# A minibinder against a Bacillales ankyrin

A histidine in a loop of this ankyrin from Bacillales offers a partner two kinds of grip: a ring to pack against and a backbone to hydrogen-bond with. An 83-residue minibinder meets it with both a helix and a strand.

Target sequence: MMNGNPLDKELVREFIFAAHGDFAKVQVLYEQEPALLHAVMNWDTGDWESGLGAAAHTGRRDIASFLLARGARMDIFTAAMLGNLAIVQAMIEAQPEALTATGAHGIPLLHHAKMGGEQAQPVFDYLQTKMTEEATA

Starting binder: MKLKKPKSKEEFLEELIKEVKEAKNATEAFEILIEARAILKKKFGLSSYVNFFLDEDNSYFFELTIEEGDKGPPISIIIIKYR

Backbone model:
Amino acid sequence: MMNGNPLDKELVREFIFAAHGDFAKVQVLYEQEPALLHAVMNWDTGDWESGLGAAAHTGRRDIASFLLARGARMDIFTAAMLGNLAIVQAMIEAQPEALTATGAHGIPLLHHAKMGGEQAQPVFDYLQTKMTEEATA
Amino acid sequence: MKLKKPKSKEEFLEELIKEVKEAKNATEAFEILIEARAILKKKFGLSSYVNFFLDEDNSYFFELTIEEGDKGPPISIIIIKYR
């Protein structure tokens, strides 16, 4: 009989909190329960966060790369942190509202690019230009 | 019976800082800040975001940033270190 609650909430919370910077713990928990890869935590206010999302807004390329290699789903926030300009451009062209979107914890898209450092500078510059064009239009 | 007026933004933030300082661990502090973000929006109409960083000594720094819109740059109010 299938269980309607596939993962323990405390385990999910532990995994997602670890994904903000504790790579060793992410690896241990993933190996114990691979289903955590796609788990999403509601921080009680409708603030939804996945492990990949946590790595994205903290700039943790090592954690993000680990999760992506195992099938985590790319999103615009992770692409921005990683510096993937082609993905960010395509997604904004397809959905212009994404320019002002926020990720987990209300964190703006531009901040994710900032956390990506030098590699993400082209994305940061692109986003800043687009935001300036929207403010003056 | 007197109706309590809503707290000002400043009074709310003072109380928030106290609650975060009294948190038992990093996770509890983070959850208090996330809840504060919802209250800022509902009661004061203010957009905000919460971020944190894990530094090299495994300490967390938490930051609540409140957007001022056209009035100026965002205001960063709470940076709290936990181990």

That histidine is the target's His105, and nearby lie its Phe17, Trp43 and His20. All structures here are computed, and each outcome reflects a prediction model's assessment of the interface, not a measurement. Every mutant is a variant of the binder, made from the running best and compared with it.

## The binder's first strand

Changing phenylalanine 53 to isoleucine leaves predicted binding about the same. The ring lies against the target's Met115, whereas isoleucine finds no lasting partner, and the binder's Leu54 also leaves the target's Gly21. These contacts appear dispensable, and the starting design stays.

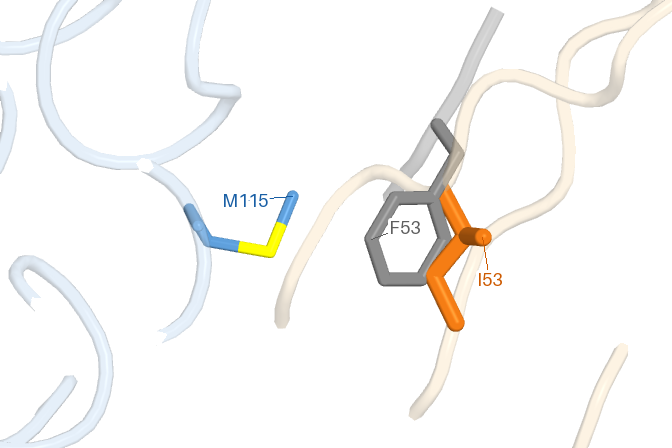
Phenylalanine 53 to isoleucine near the target's Met115, with the old side chain gray, the new one orange and target residues blue. Throughout, dashed lines are the polar contacts of just the one model drawn; the text follows the consensus of the predictions, so the two can differ.

Valine 50 to histidine, asparagine 51 to glutamine, phenylalanine 52 to glutamine and leucine 54 to threonine together give a far poorer predicted binder, with no reliable placement on the target. Originally, Val50 bonds backbone to backbone with the target's His105, Asn51 hydrogen-bonds to target residues His57 and His111, and Phe52 covers the target's Phe17 and His20. Lost hydrophobic surface or displaced hydrogen bonds could be responsible.

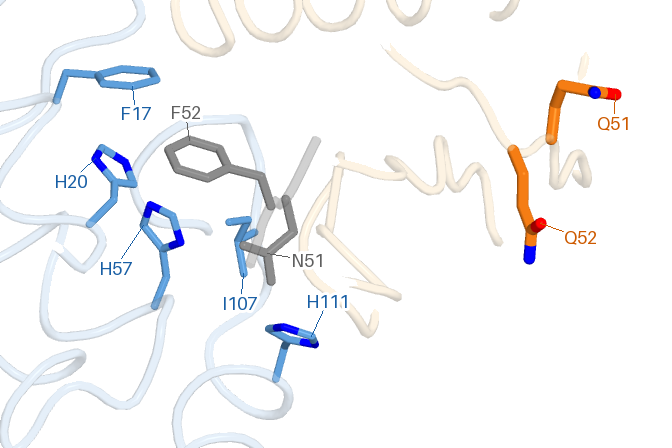
Phenylalanine 52 to glutamine and asparagine 51 to glutamine, overlaid on the earlier pose by the target's Phe17, His20, His57, Ile107 and His111.

## The second helix and its surroundings

Threonine 27 to arginine makes a better predicted binder and becomes the running best. From the binder's second helix, threonine reaches only the target's Arg13. Arginine also lies against the target's Phe17 and forms a salt bridge with its Glu10. The added reach seems to outweigh the positive charge brought close to Arg13.

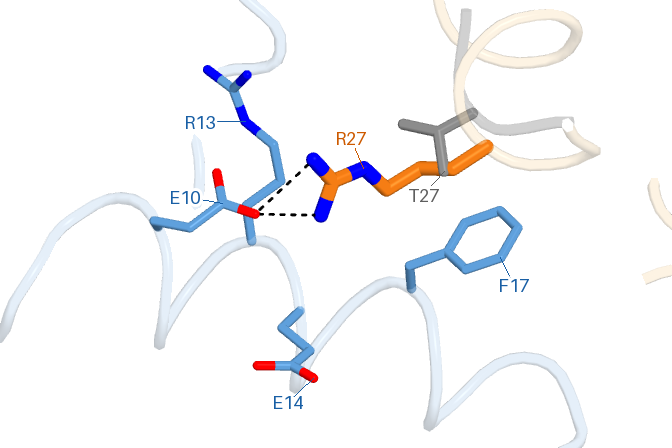
Threonine 27 to arginine beside the target's Glu10, Arg13, Glu14 and Phe17.

A far poorer predicted binder results from phenylalanine 30 to alanine, isoleucine 34 to alanine, glutamate 35 to aspartate and phenylalanine 52 to valine. Its position is uncertain. In the running best, Phe30 sits among the target's Phe17, Trp43 and His105, and Ile34 meets the target's Asp47 and His105. Shrinking both along with Phe52 probably hollows out the interface.

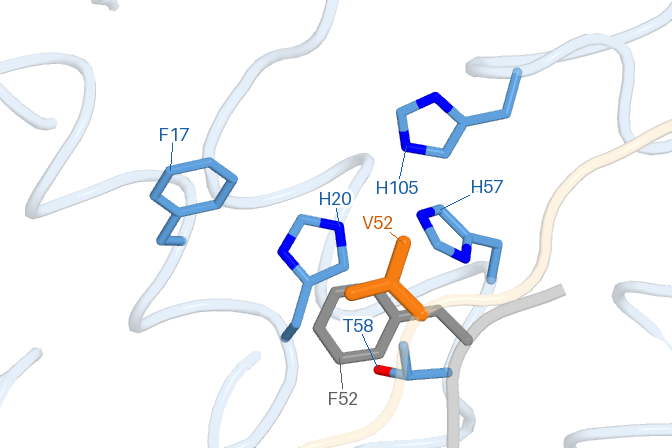
Phenylalanine 52 to valine near the target's Phe17, His20, His57, Thr58 and His105.

On its own, glutamate 35 to aspartate makes no appreciable difference to predicted binding and is not kept. Either acid only grazes the target around Thr45, so the preceding loss more likely comes from the hydrophobic positions.

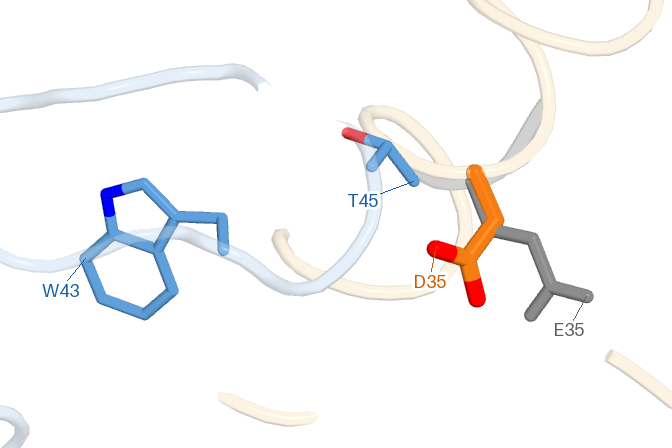
Glutamate 35 to aspartate by the target's Trp43 and Thr45.

With arginine 27 to isoleucine and isoleucine 34 to arginine, the design is a poorer predicted binder. Ile27 keeps the target's Phe17 but gives up its Glu10 and Arg13. Arg34 leaves the target's Asp47 and His105 to lie against Trp43 and hydrogen-bond to its backbone. The binder's Glu31 and Ala38 also lose their packing, and the new bond apparently cannot compensate.

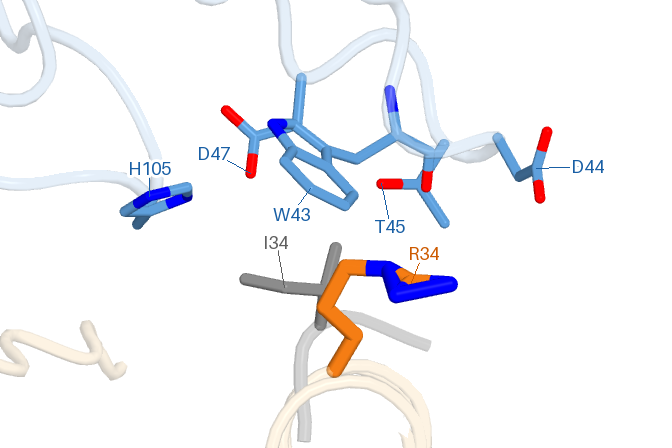
Isoleucine 34 to arginine among the target's Trp43, Asp44, Thr45, Asp47 and His105.

Serine 48 to glutamine yields a poorer predicted binder. Both residues, in the first strand, merely brush the target's His105 and Gly106, and the binder's Arg37 even gains a salt bridge with the target's Asp47. The contacts do not explain the decline.

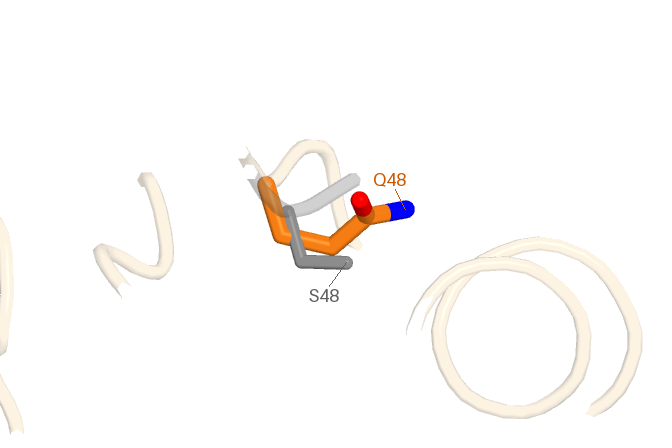
Serine 48 to glutamine, with no target residue near enough to draw.

Arginine 27 to tyrosine is about as good a predicted binder as the running best, which stays. Tyrosine gives up the salt bridge but spans the target's Arg13, Phe17 and Trp43, while some packing further along the binder's helix lapses. Reach may therefore matter more here than charge.

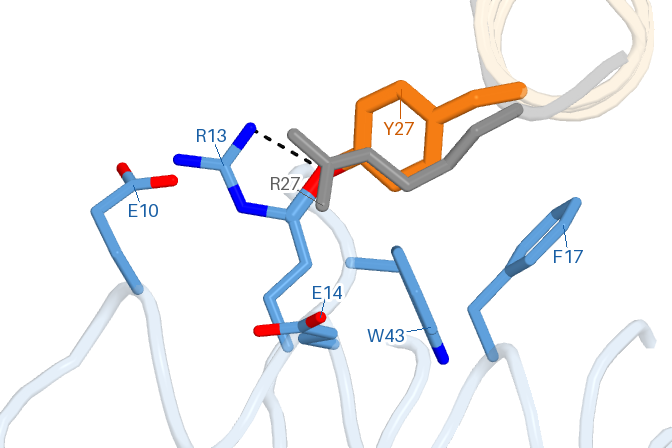
Arginine 27 to tyrosine near the target's Glu10, Arg13, Glu14, Phe17 and Trp43.

Combining alanine 26 to leucine with glutamate 31 to phenylalanine produces a far poorer predicted binder, which cannot be docked with confidence. Ala26 ordinarily rests on the target's Phe17, and Glu31 forms a salt bridge with the target's Arg13 while lying against its Trp43. Crowding, the lost charge pair or both may be at fault.

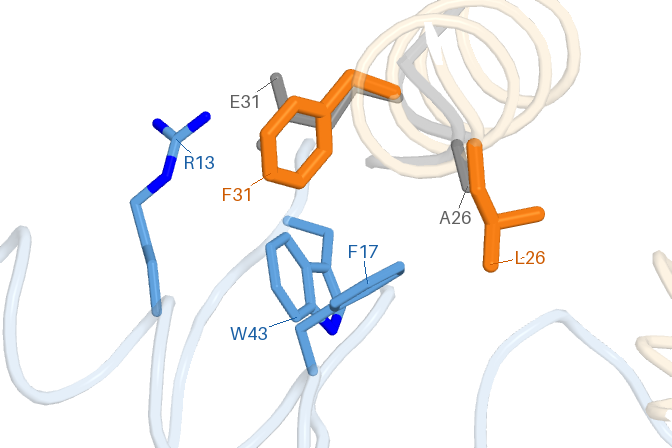
Glutamate 31 to phenylalanine and alanine 26 to leucine by the target's Arg13, Phe17 and Trp43.

Arginine 27 to methionine, paired with phenylalanine 30 to leucine, gives a better predicted binder, and both substitutions are carried forward. Methionine spans the target's Arg13, Phe17 and Trp43 without placing like charges together, and leucine retains the ring's partners. The binder's Ile34 now reaches Trp43, and its Asn51 bonds to the backbone of the target's His57. Flexible hydrophobic chains may fit these rings more closely, though neither substitution can be credited alone.

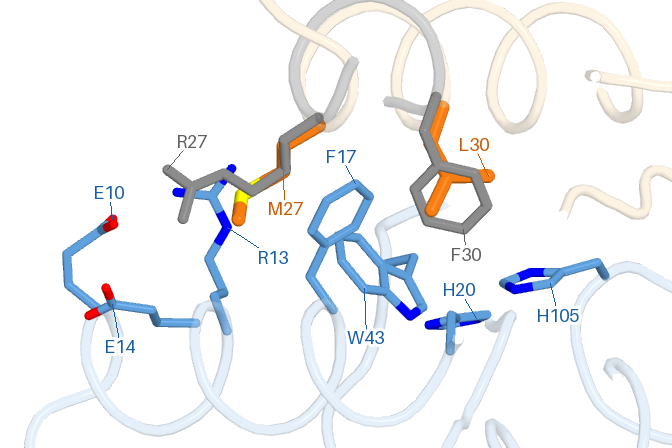
Arginine 27 to methionine and phenylalanine 30 to leucine among the target's Glu10, Arg13, Glu14, Phe17, His20, Trp43 and His105.

## The rim and the aromatic center

Predicted binding is essentially unchanged by leucine 54 to arginine, so leucine stays. At this stage it has no persistent partner, and arginine only skims the target's Gly21 and Asp22. A nearby acid does not guarantee a salt bridge.

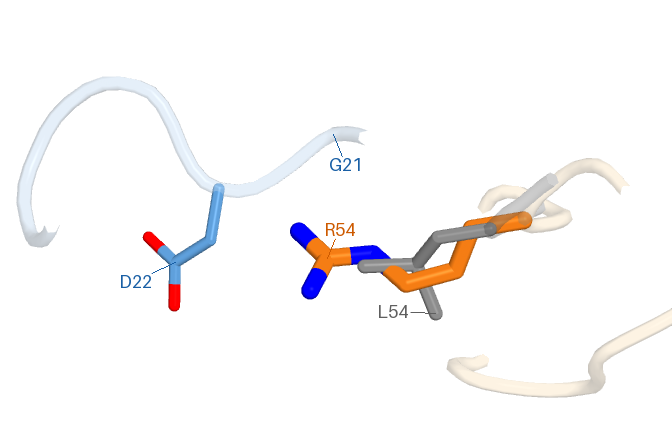
Leucine 54 to arginine near the target's Gly21 and Asp22.

The mutant with methionine 27 to glutamine, leucine 30 to histidine, glutamate 31 to glutamine and tyrosine 49 to leucine is a far poorer predicted binder. No dependable arrangement emerges. The helix becomes more polar opposite the target's rings and loses its charge partner for the target's Arg13, while the strand loses the tyrosine covering target residues Gly106, Ile107 and Pro108. Any of these could contribute.

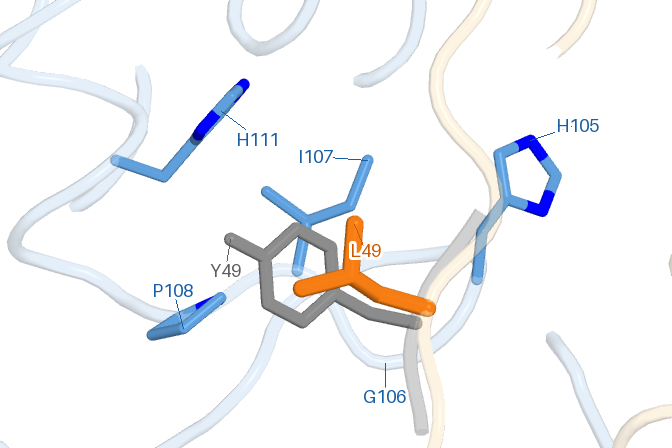
Tyrosine 49 to leucine by the target's His105, Gly106, Ile107, Pro108 and His111.

Methionine 27 to histidine, arginine 37 to methionine, tyrosine 49 to lysine and phenylalanine 52 to leucine make a much poorer predicted binder, of doubtful orientation. In the running best, Arg37 lies against the target's His105 and hydrogen-bonds to its backbone, a bond methionine's side chain cannot supply. With packing residues replaced as well, the cause cannot be isolated.

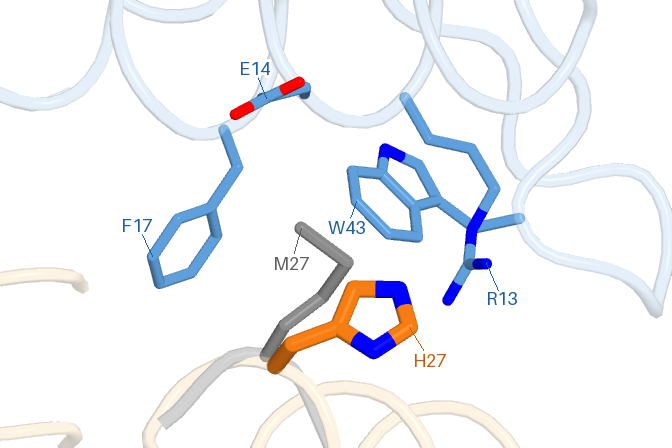
Methionine 27 to histidine, overlaid on the earlier pose by the target's Arg13, Glu14, Phe17 and Trp43.

Alanine 26 to asparagine, methionine 27 to glutamine, phenylalanine 52 to lysine and tyrosine 60 to glutamate amount to a far poorer predicted binder, again without a trustworthy pose. The original residues, including Tyr60 from the second strand, all touch the target's Phe17. Surrounding that ring with amides and charges probably sacrifices its hydrophobic burial.

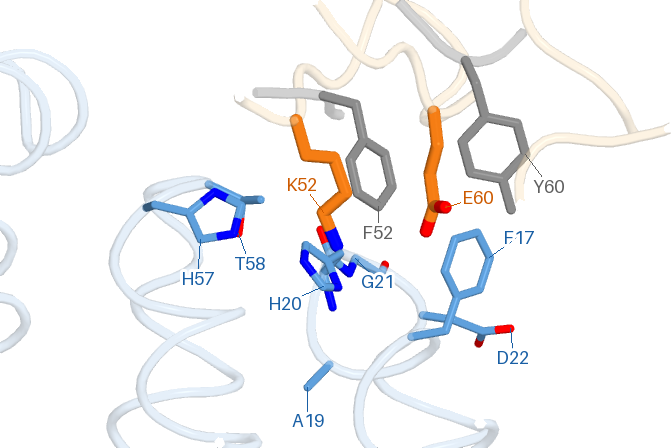
Phenylalanine 52 to lysine and tyrosine 60 to glutamate, overlaid on the earlier pose near the target's Phe17, His20, His57 and Thr58.

## Around the target's His20 and His105

Phenylalanine 52 to tyrosine gives a far poorer predicted binder. The ring still meets the target's Phe17 and His20, although the binder's Leu30 slips off the target's His105. So small a shift hardly explains the loss, but the added hydroxyl may lack room or a hydrogen-bond partner.

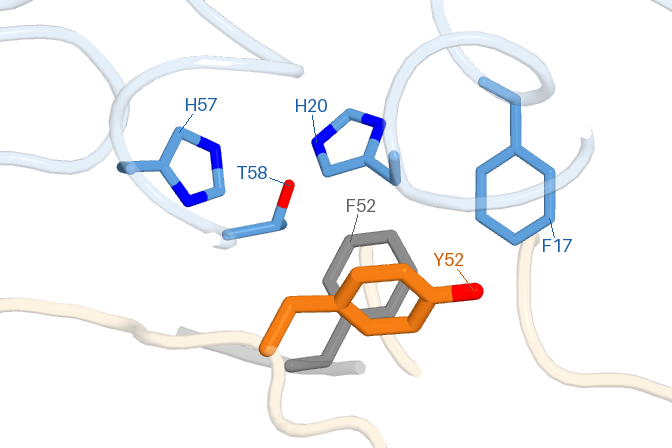
Phenylalanine 52 to tyrosine among the target's Phe17, His20, His57 and Thr58.

After arginine 37 to serine, the design is a poorer predicted binder. Serine loses both the packing and the hydrogen bond to the target's His105. The binder's Met27, Leu30 and Asn51 also shed contacts, suggesting that the long arginine steadies the wider interface.

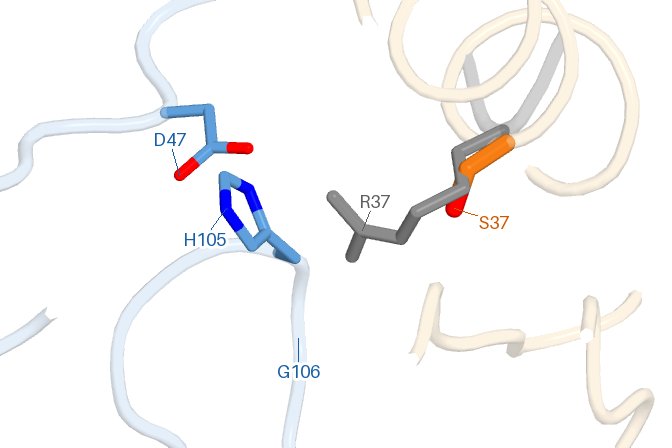
Arginine 37 to serine near the target's Asp47, His105 and Gly106.

Together, alanine 26 to glycine, glutamate 35 to lysine, phenylalanine 52 to isoleucine and phenylalanine 53 to glutamine create a better predicted binder, the new running best. Gly26 only just reaches the target's Phe17, and Lys35 brushes its Asp44 and Thr45. Ile52 keeps the target's His20 and trades Phe17 for His57, while Gln53 settles against the target's Met115. The binder's Leu54 regains the target's Gly21, though Asn51 lets go of target residues His57 and Ile107. The strand may seat more comfortably, but the credit belongs to the set.

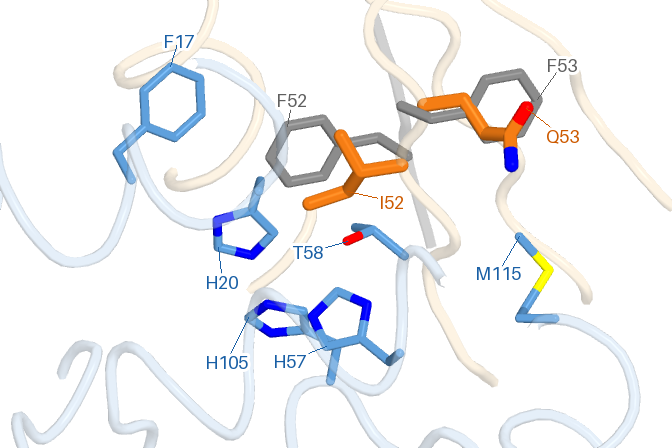
Phenylalanine 52 to isoleucine and phenylalanine 53 to glutamine by the target's Phe17, His20, His57, Thr58, His105 and Met115.

Methionine 27 to tryptophan, glutamate 31 to threonine, isoleucine 34 to tyrosine and isoleucine 52 to glutamine leave a far poorer predicted binder, with no credible placement. Larger rings may crowd the target's Trp43, threonine cannot form the salt bridge to its Arg13, and glutamine removes hydrophobic packing against its His20 and His57. Their separate effects are unknown.

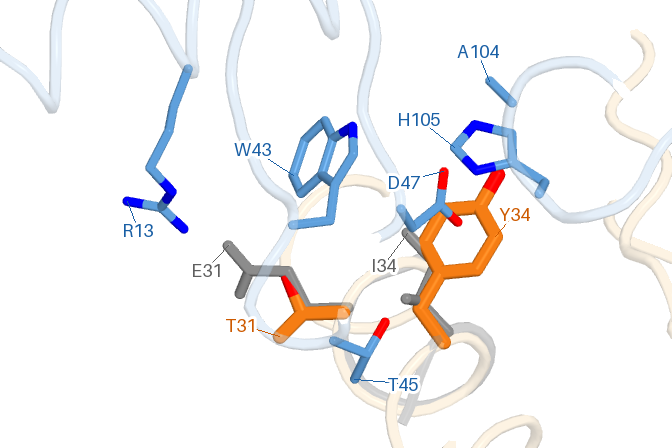
Isoleucine 34 to tyrosine and glutamate 31 to threonine, overlaid on the earlier pose near the target's Arg13, Trp43, Thr45, Asp47 and His105.

## What the target wants

The best design overall differs from the start at Gly26, Met27, Leu30, Lys35, Ile52 and Gln53. It is a far better predicted binder, with a confidently modelled interface.

Final binder: MKLKKPKSKEEFLEELIKEVKEAKNGMEALEILIKARAILKKKFGLSSYVNIQLDEDNSYFFELTIEEGDKGPPISIIIIKYR

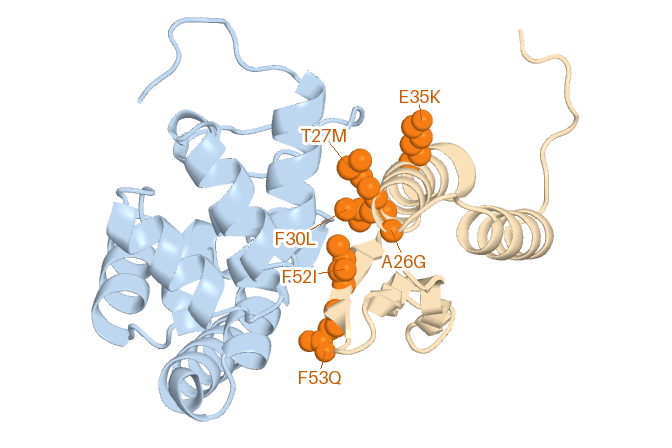
The final complex, with the target pale blue, the binder pale orange and side chains that differ from the start as orange spheres.

The predictions favor hydrophobic cover for the target's Phe17, Trp43 and His105: a long side chain such as methionine at binder position 27, leucine at 30, isoleucine at 34 and tyrosine at 60. Position 52 suits a nonpolar residue against the target's His20, with isoleucine in the best design.

Around this center, they favor Arg37 holding the target's His105. The best design also retains Val50's backbone bond to that histidine, Glu31's salt bridge to the target's Arg13, Asn51's hydrogen bond to the target's His111 and Tyr49 over target residues Gly106 to Pro108, though none is tested alone. Binder positions 35, 53 and 54 appear more tolerant.

The predictions argue against tyrosine at 52, serine at 37 and glutamine at 48, and against shrinking several central hydrophobic residues or making them polar at once.